Substitutions in an antibody Fv directed at a bacterial mRNA interferase

Target, a bacterial mRNA interferase: MNIKRGEVWLAALDPTIGSEIQKTRPVIVVSNDINNANNSVVSVIPITSNVTRILSFEVFIPAGVASLTKDSKAKTDQIRTLDKSRLVKRYGALPAVYTQQLNTALKLHLALP

Starting Fv: VH: QVQLQESGPGLVKPSETLSLTCTVSGFSISDDYWHWVRQAPGKGLEWLGVILSPVYTHYNTPFTSRLTISVDTSKNQFSLKLSSVTAADTAVYYCARGTLEEPDHWGQGTLVTVSS VL: EIVLTQSPDFQSVTPKEKVTITCRASQSIEPLLHWYQQKPDQSPKLLIKHGKKLESGIPSRFSGSGSGTDFTLTINSLEAEDAATYYCQQGLSLSPTFGQGTKLEIK

In silico complex, binder last:
């Protein structure tokens, strides 16, 4: 399975607890490609179509980008590790303008310089 | 409700540095992407660069050697410096607030003329 | 660099008419195309983002459409206040570019 940083994949997120994003949803791979090539797990950011409010550590992604059918947002506060077997279908890759916004949002959320 | 105001000298001599400041009110400079765009008289719009301080700065390729964008958070201002100017740098300079993909709220613009 | 070519460069128009302006990109940019209005001696104003999303406060006579490389701004029932220069802008690359502009004048 060839998984690259910045790709959007449909992923099975259950089981989950509490406020964790659940069900099968698009996710963005954010782990580096050395990890993605060599390990059984990846780090991902879930995507939701609930866009009523966009926080500074969230990234809006319009419908049509990376084969998303609805206006969506990436929630960096829901970053999680998934086994690669949870990734069932590749939707596409994010344009650089969105991966850069995601990098910025991750730095803000994780308090990195 | 966000207001942006460009300020700086209207006349700059060739080979000198063009320096402009954008004063932002009604919004914190630390919370969004801040752009500089220019427009030569009678011409179209040319994007210069963007900053989200302190985590991101990007300049349009032709300007990477001459352009500096910086933020002064204590004054809620961001600045443009363009070194080694020529007559081709004569333009109206706009500051703007937006996302990384587009400026959406613009200042009034200030004309800078590069002339001996 | 992504080049945007607008058509026409200039159009003289009559109030109440339907006006269309096109923007063609040198590569696929959908949906990352934005439209601006610039009235004489004013700064640009964002009208439409992501090809078709009307910004708050913009009259409903403005609409956007298009896909892939070809995009259209439409003004249904032109008003005198719509005399301006219109620019498209791509947001796909980290360095946005603008079309050359389309000037509308009222007869």

The site centred on a helical stretch of the target from Ala96 to Leu108, together with Pro95 and a neighbouring patch formed by Phe60, Pro62, Val65 and Asp71. All structures and effects on binding described here were predicted by computation, and none was measured in a laboratory. Antibody residues are labelled heavy or light and numbered sequentially along each chain. Each candidate was compared with the working design, the best sequence up to that point.

The first candidate carried light H50S in CDR-L2, where the histidine lay against target Phe60 and Pro62. Compared with the starting Fv, it was predicted to reduce affinity sharply. No reliable binding pose emerged, possibly because serine was too short to cover the two rings as histidine had.

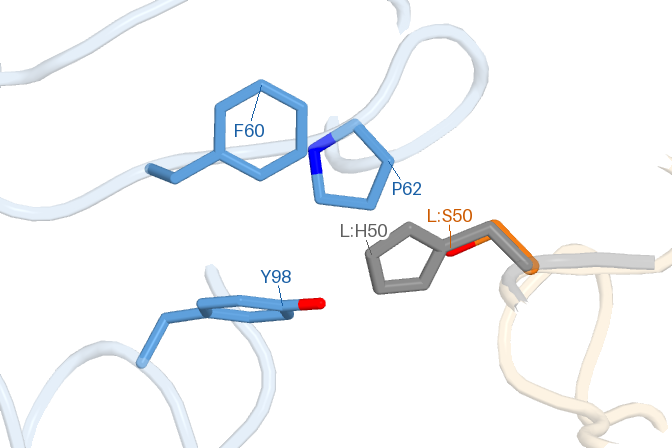
Light H50S near target Phe60, Pro62 and Tyr98, with the old side chain in gray, the new one in orange and target residues in blue. These views use one predicted model apiece and draw its polar contacts as dashes; the text goes by what most predictions agree on, which may be fewer bonds.

Light L32W replaced a CDR-L1 leucine that rested on target Tyr98. In its presence, modelled binding appeared greatly diminished. The Fv could not be placed with confidence, and the indole may have been too large for the space beside the tyrosine.

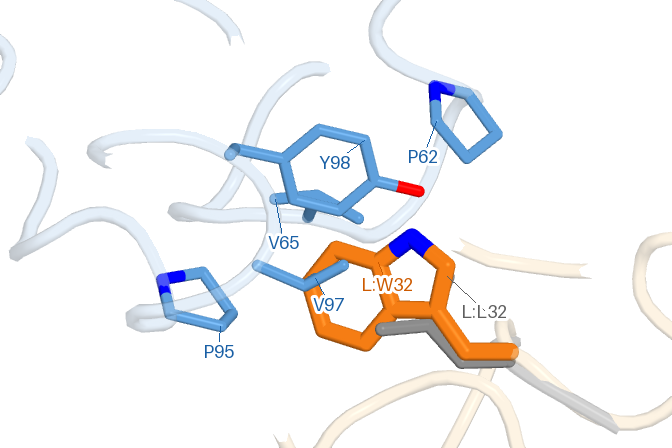
Light L32W overlaid on the earlier pose, with target Pro62, Val65, Pro95, Val97 and Tyr98.

Heavy T99R changed a CDR-H3 threonine that had no consistent contact with the target. With this substitution, the Fv was expected to bind more avidly, and it became the working design. The arginine lay against target Phe60 and hydrogen-bonded to its backbone, while heavy Glu101 gained a hydrogen bond to target Gln101. The longer side chain probably crossed a gap that threonine could not span.

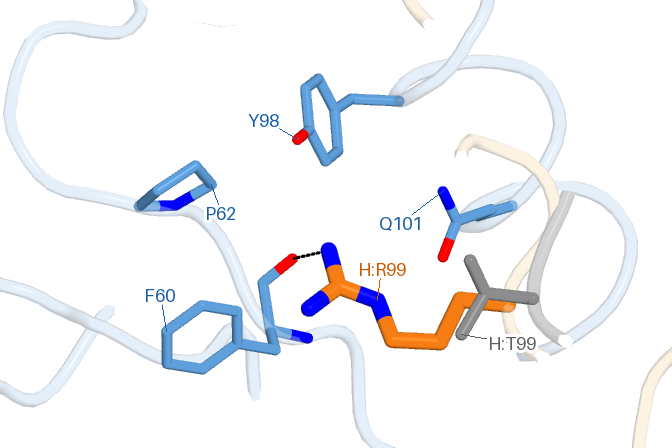
Heavy T99R with target Phe60, Pro62, Tyr98 and Gln101.

Heavy E101F replaced the CDR-H3 glutamate that leaned on target Tyr98 and hydrogen-bonded to both it and target Gln101. For predicted binding, the substitution was very harmful. It gave no dependable pose. A phenyl ring cannot accept hydrogen bonds as a carboxylate does, so it plausibly left the target's hydroxyl and amide without a partner while adding bulk.

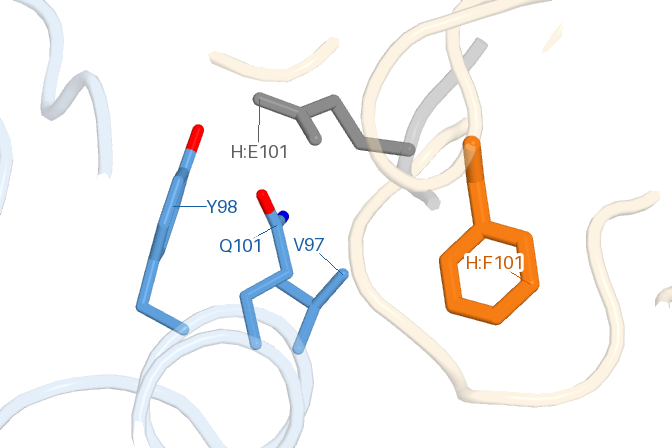
Heavy E101F overlaid on the earlier pose, with target Val97, Tyr98 and Gln101.

Light G91W/L92F altered adjacent CDR-L3 residues, a glycine that grazed target Val97 and a leucine that contacted target Pro95. Relative to the working design, the pair was predicted to reduce affinity greatly. The arrangement of the complex was left uncertain. Crowding by tryptophan where there had been no side chain was one possible cause, although neither substitution was tested alone.

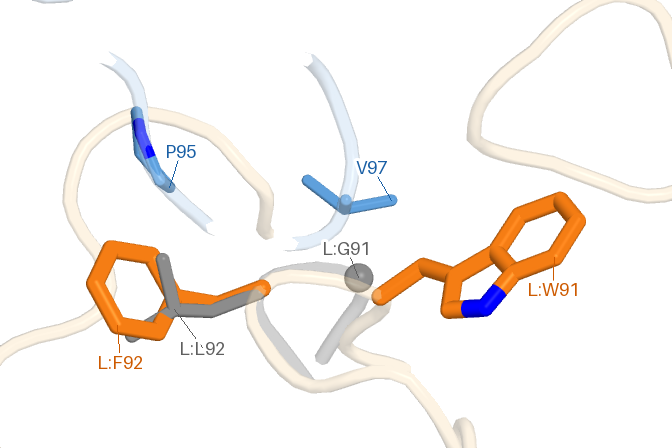
Light G91W/L92F overlaid on the earlier pose, with target Pro95 and Val97.

Light L32D put an acidic residue in place of the leucine touching target Tyr98. In its presence, computed binding appeared much weaker. No trustworthy pose was obtained. Aspartate is not far from leucine in size, so the likely costs were lost hydrophobic contact and partial burial of a charge.

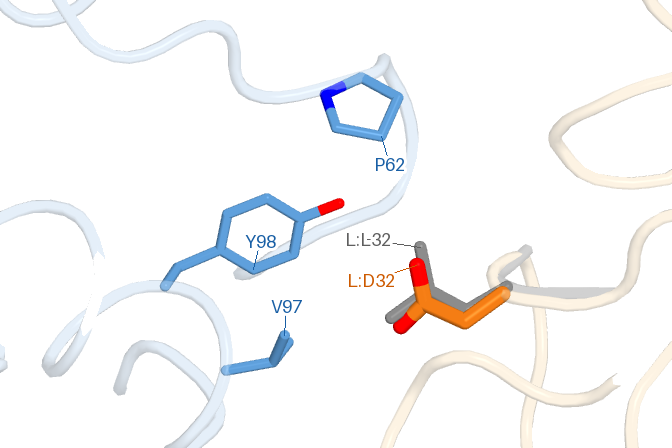
Light L32D overlaid on the earlier pose, with target Pro62, Val97 and Tyr98.

Light L32I exchanged the same leucine, beside target Tyr98, for its isomer. With it, the Fv was expected to bind about as before, and the working design kept leucine. Isoleucine maintained the tyrosine contact, although heavy Glu101 lost its hydrogen bond to target Gln101. Together with the tryptophan and aspartate candidates, this suggested a need for a medium-sized nonpolar side chain.

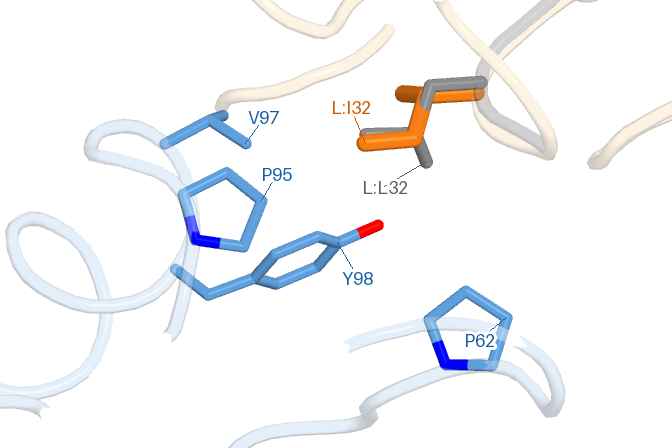
Light L32I with target Pro62, Pro95, Val97 and Tyr98.

Heavy R99L/light G91F replaced both the arginine that engaged target Phe60 and the glycine at the edge of target Val97. For modelled binding, the combination was highly detrimental. No well-defined complex resulted. Leucine's inability to donate a side-chain hydrogen bond, the bulk of phenylalanine, or both could have been responsible.

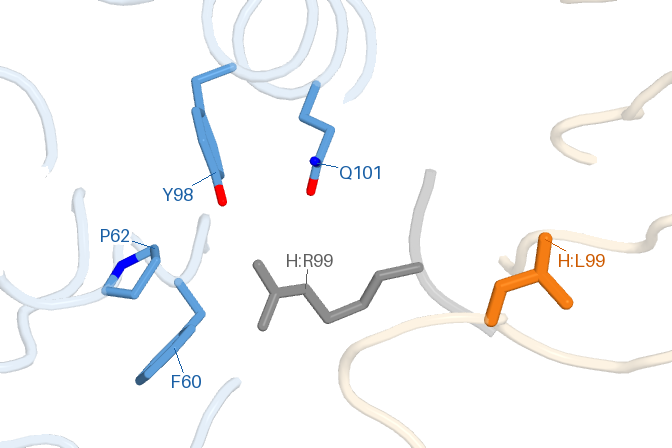
Heavy R99L overlaid on the earlier pose, with target Phe60, Pro62, Tyr98 and Gln101.

Light G91S changed only the glycine that brushed target Val97. Compared with the working design, it was predicted to reduce affinity. Serine made equally little contact there, but heavy Arg99 lost its hold on target Phe60, including the hydrogen bond, and heavy Tyr33 no longer touched target Gln101. Even a small side chain here may have displaced the heavy-chain loops, an interpretation consistent with both pairs that placed an aromatic residue at this position.

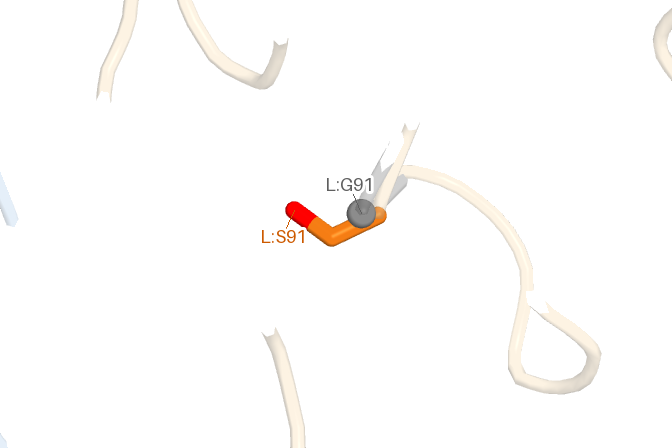
Light G91S, with no target residue near enough to be drawn.

Heavy R99Q substituted a neutral amide for the arginine that lay on target Phe60 and bonded to its backbone. In its presence, predicted binding appeared diminished. Glutamine lost both interactions and only skimmed target Gln101. As with the original threonine, polarity seemed insufficient without the reach of arginine and its guanidinium group.

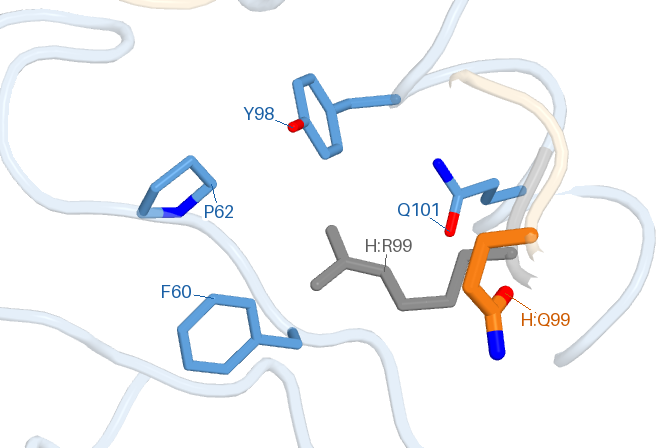
Heavy R99Q with target Phe60, Pro62, Tyr98 and Gln101.

Heavy Y33N replaced a CDR-H1 tyrosine that rested against target Gln101 and hydrogen-bonded to target Thr104. With asparagine, the Fv was expected to bind less avidly. The new residue made no persistent target contact, and heavy Val55 also lost contact with target Thr104. Although asparagine can form hydrogen bonds, it was probably too short to reach the helix.

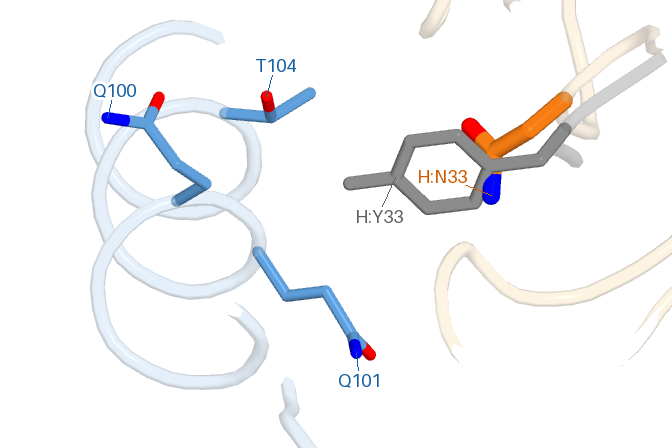
Heavy Y33N with target Gln100, Gln101 and Thr104.

Heavy Y33P put proline in place of the same tyrosine, the partner of target Gln101 and Thr104. For computed binding, this was harmful. Proline did not consistently engage the target, and heavy Val55 again parted from target Thr104. The same losses with two dissimilar residues pointed to the missing phenolic side chain more than to any backbone effect of proline.

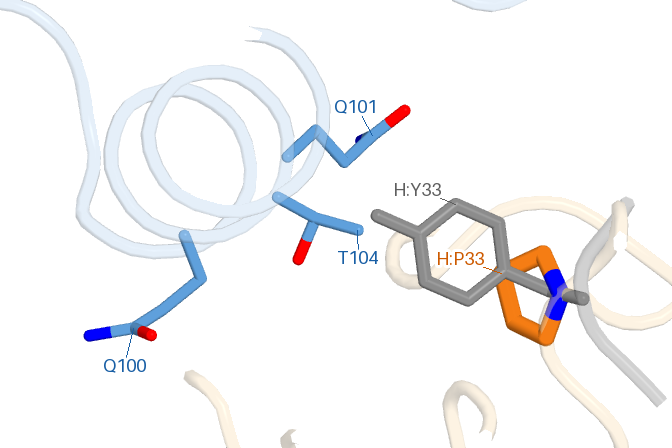
Heavy Y33P with target Gln100, Gln101 and Thr104.

Heavy V55R/E101P changed a CDR-H2 valine touching target Thr104 and Lys107, along with the glutamate bonded to target Tyr98 and Gln101. Against the working design, the pair was predicted to lower affinity markedly. No pose was reliable enough to assign contacts. Arginine may have been repelled by target Lys107, while proline removed the carboxylate and may have distorted CDR-H3, but the two effects could not be separated.

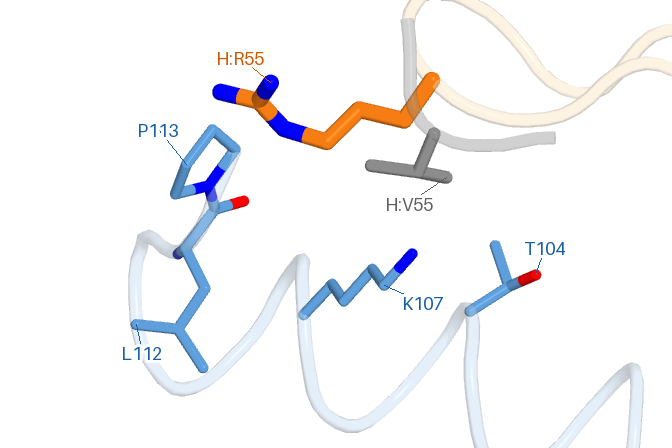
Heavy V55R with target Thr104, Lys107, Leu112 and Pro113.

Heavy L52F/light L92Y introduced aromatic rings at two leucines, the first in CDR-H2 against target Thr104 and the second in CDR-L3 against target Pro95. In their presence, modelled binding appeared enhanced, and both entered the working design. Each ring kept its predecessor's partner, and heavy Tyr33 now also packed against target Thr104. Broader surfaces may have improved the fit, since aromatic rings often stack well on proline, but the gain could not be assigned to either substitution.

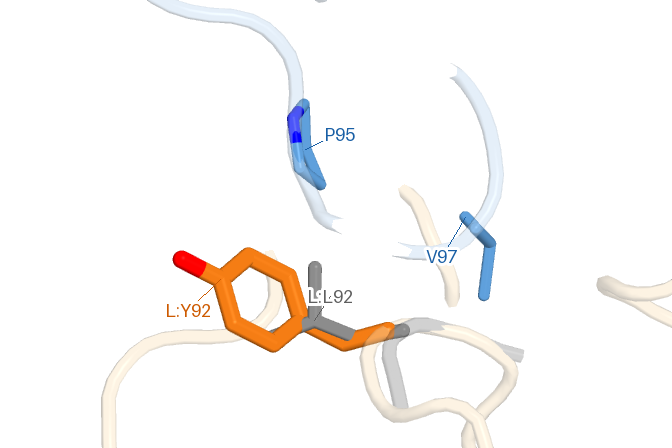
Light L92Y with target Pro95 and Val97.

Heavy V55L lengthened the valine that contacted target Thr104 and Lys107. With leucine, the Fv was expected to bind more avidly, and the substitution was carried forward. Leucine retained both contacts and also reached target Leu108. Its extra carbon probably extended the hydrophobic contact along the helix without placing a charge near the lysine.

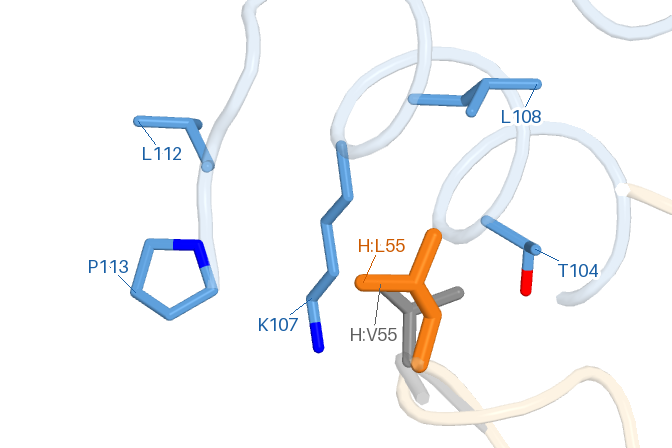
Heavy V55L with target Thr104, Lys107, Leu108, Leu112 and Pro113.

Light L94Y replaced a CDR-L3 leucine nestled against target Ala96, Val97 and Gln100. For predicted binding, the substitution was harmful, and leucine was retained. Tyrosine still touched target Ala96 and Gln100 but lost Val97, suggesting that a flat ring fitted this end of the helix less well than a branched aliphatic group.

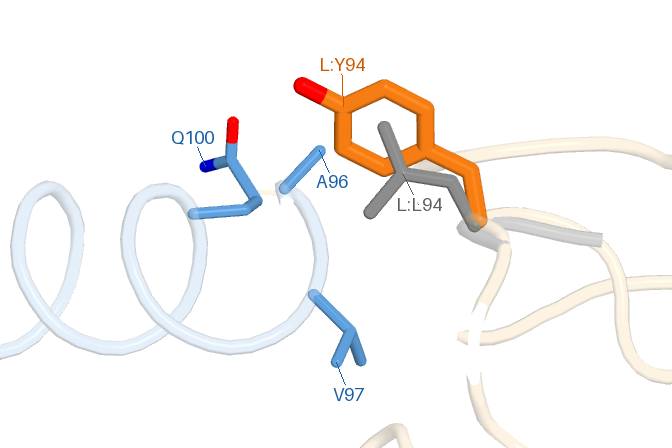
Light L94Y with target Ala96, Val97 and Gln100.

The best design overall carried heavy L52F/V55L/T99R and light L92Y. It had a confidently modelled interface and was predicted to bind far better than the starting Fv.

Final Fv: VH: QVQLQESGPGLVKPSETLSLTCTVSGFSISDDYWHWVRQAPGKGLEWLGVIFSPLYTHYNTPFTSRLTISVDTSKNQFSLKLSSVTAADTAVYYCARGRLEEPDHWGQGTLVTVSS VL: EIVLTQSPDFQSVTPKEKVTITCRASQSIEPLLHWYQQKPDQSPKLLIKHGKKLESGIPSRFSGSGSGTDFTLTINSLEAEDAATYYCQQGYSLSPTFGQGTKLEIK

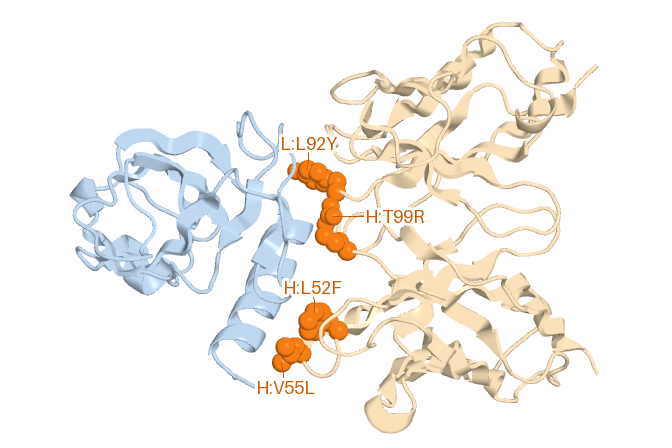
The whole final complex, with the target in pale blue, the Fv in pale orange and side chains that differ from the start as orange spheres.

Overall, the predictions favored a binder that covered the target helix with closely fitted aromatic and aliphatic side chains. Around target Thr104, this meant heavy Tyr33 for both packing and a hydrogen bond, and heavy Leu55 to reach target Leu108. Heavy Phe52, also on target Thr104, and light Tyr92, on target Pro95, were favored as a pair. Medium-sized aliphatic residues suited the start of the helix, with leucine or isoleucine at light position 32 against target Tyr98 and leucine at light position 94 against target Val97. Heavy Tyr56 and Leu100 on the helix, and the salt bridge from light Lys53 to target Asp71, persisted but were never varied.

The predictions also favored particular polar residues: heavy Glu101 to accept hydrogen bonds from target Tyr98 and Gln101, light His50 to cover target Pro62, and the long heavy Arg99 to reach target Phe60, although its backbone hydrogen bond was absent from the final model. They argued against shortening heavy Tyr33, heavy Arg99 or light His50, and against removing the heavy Glu101 carboxylate. Also disfavored were a bulky or acidic residue at light position 32, tyrosine at light position 94, and every candidate that gave up light Gly91.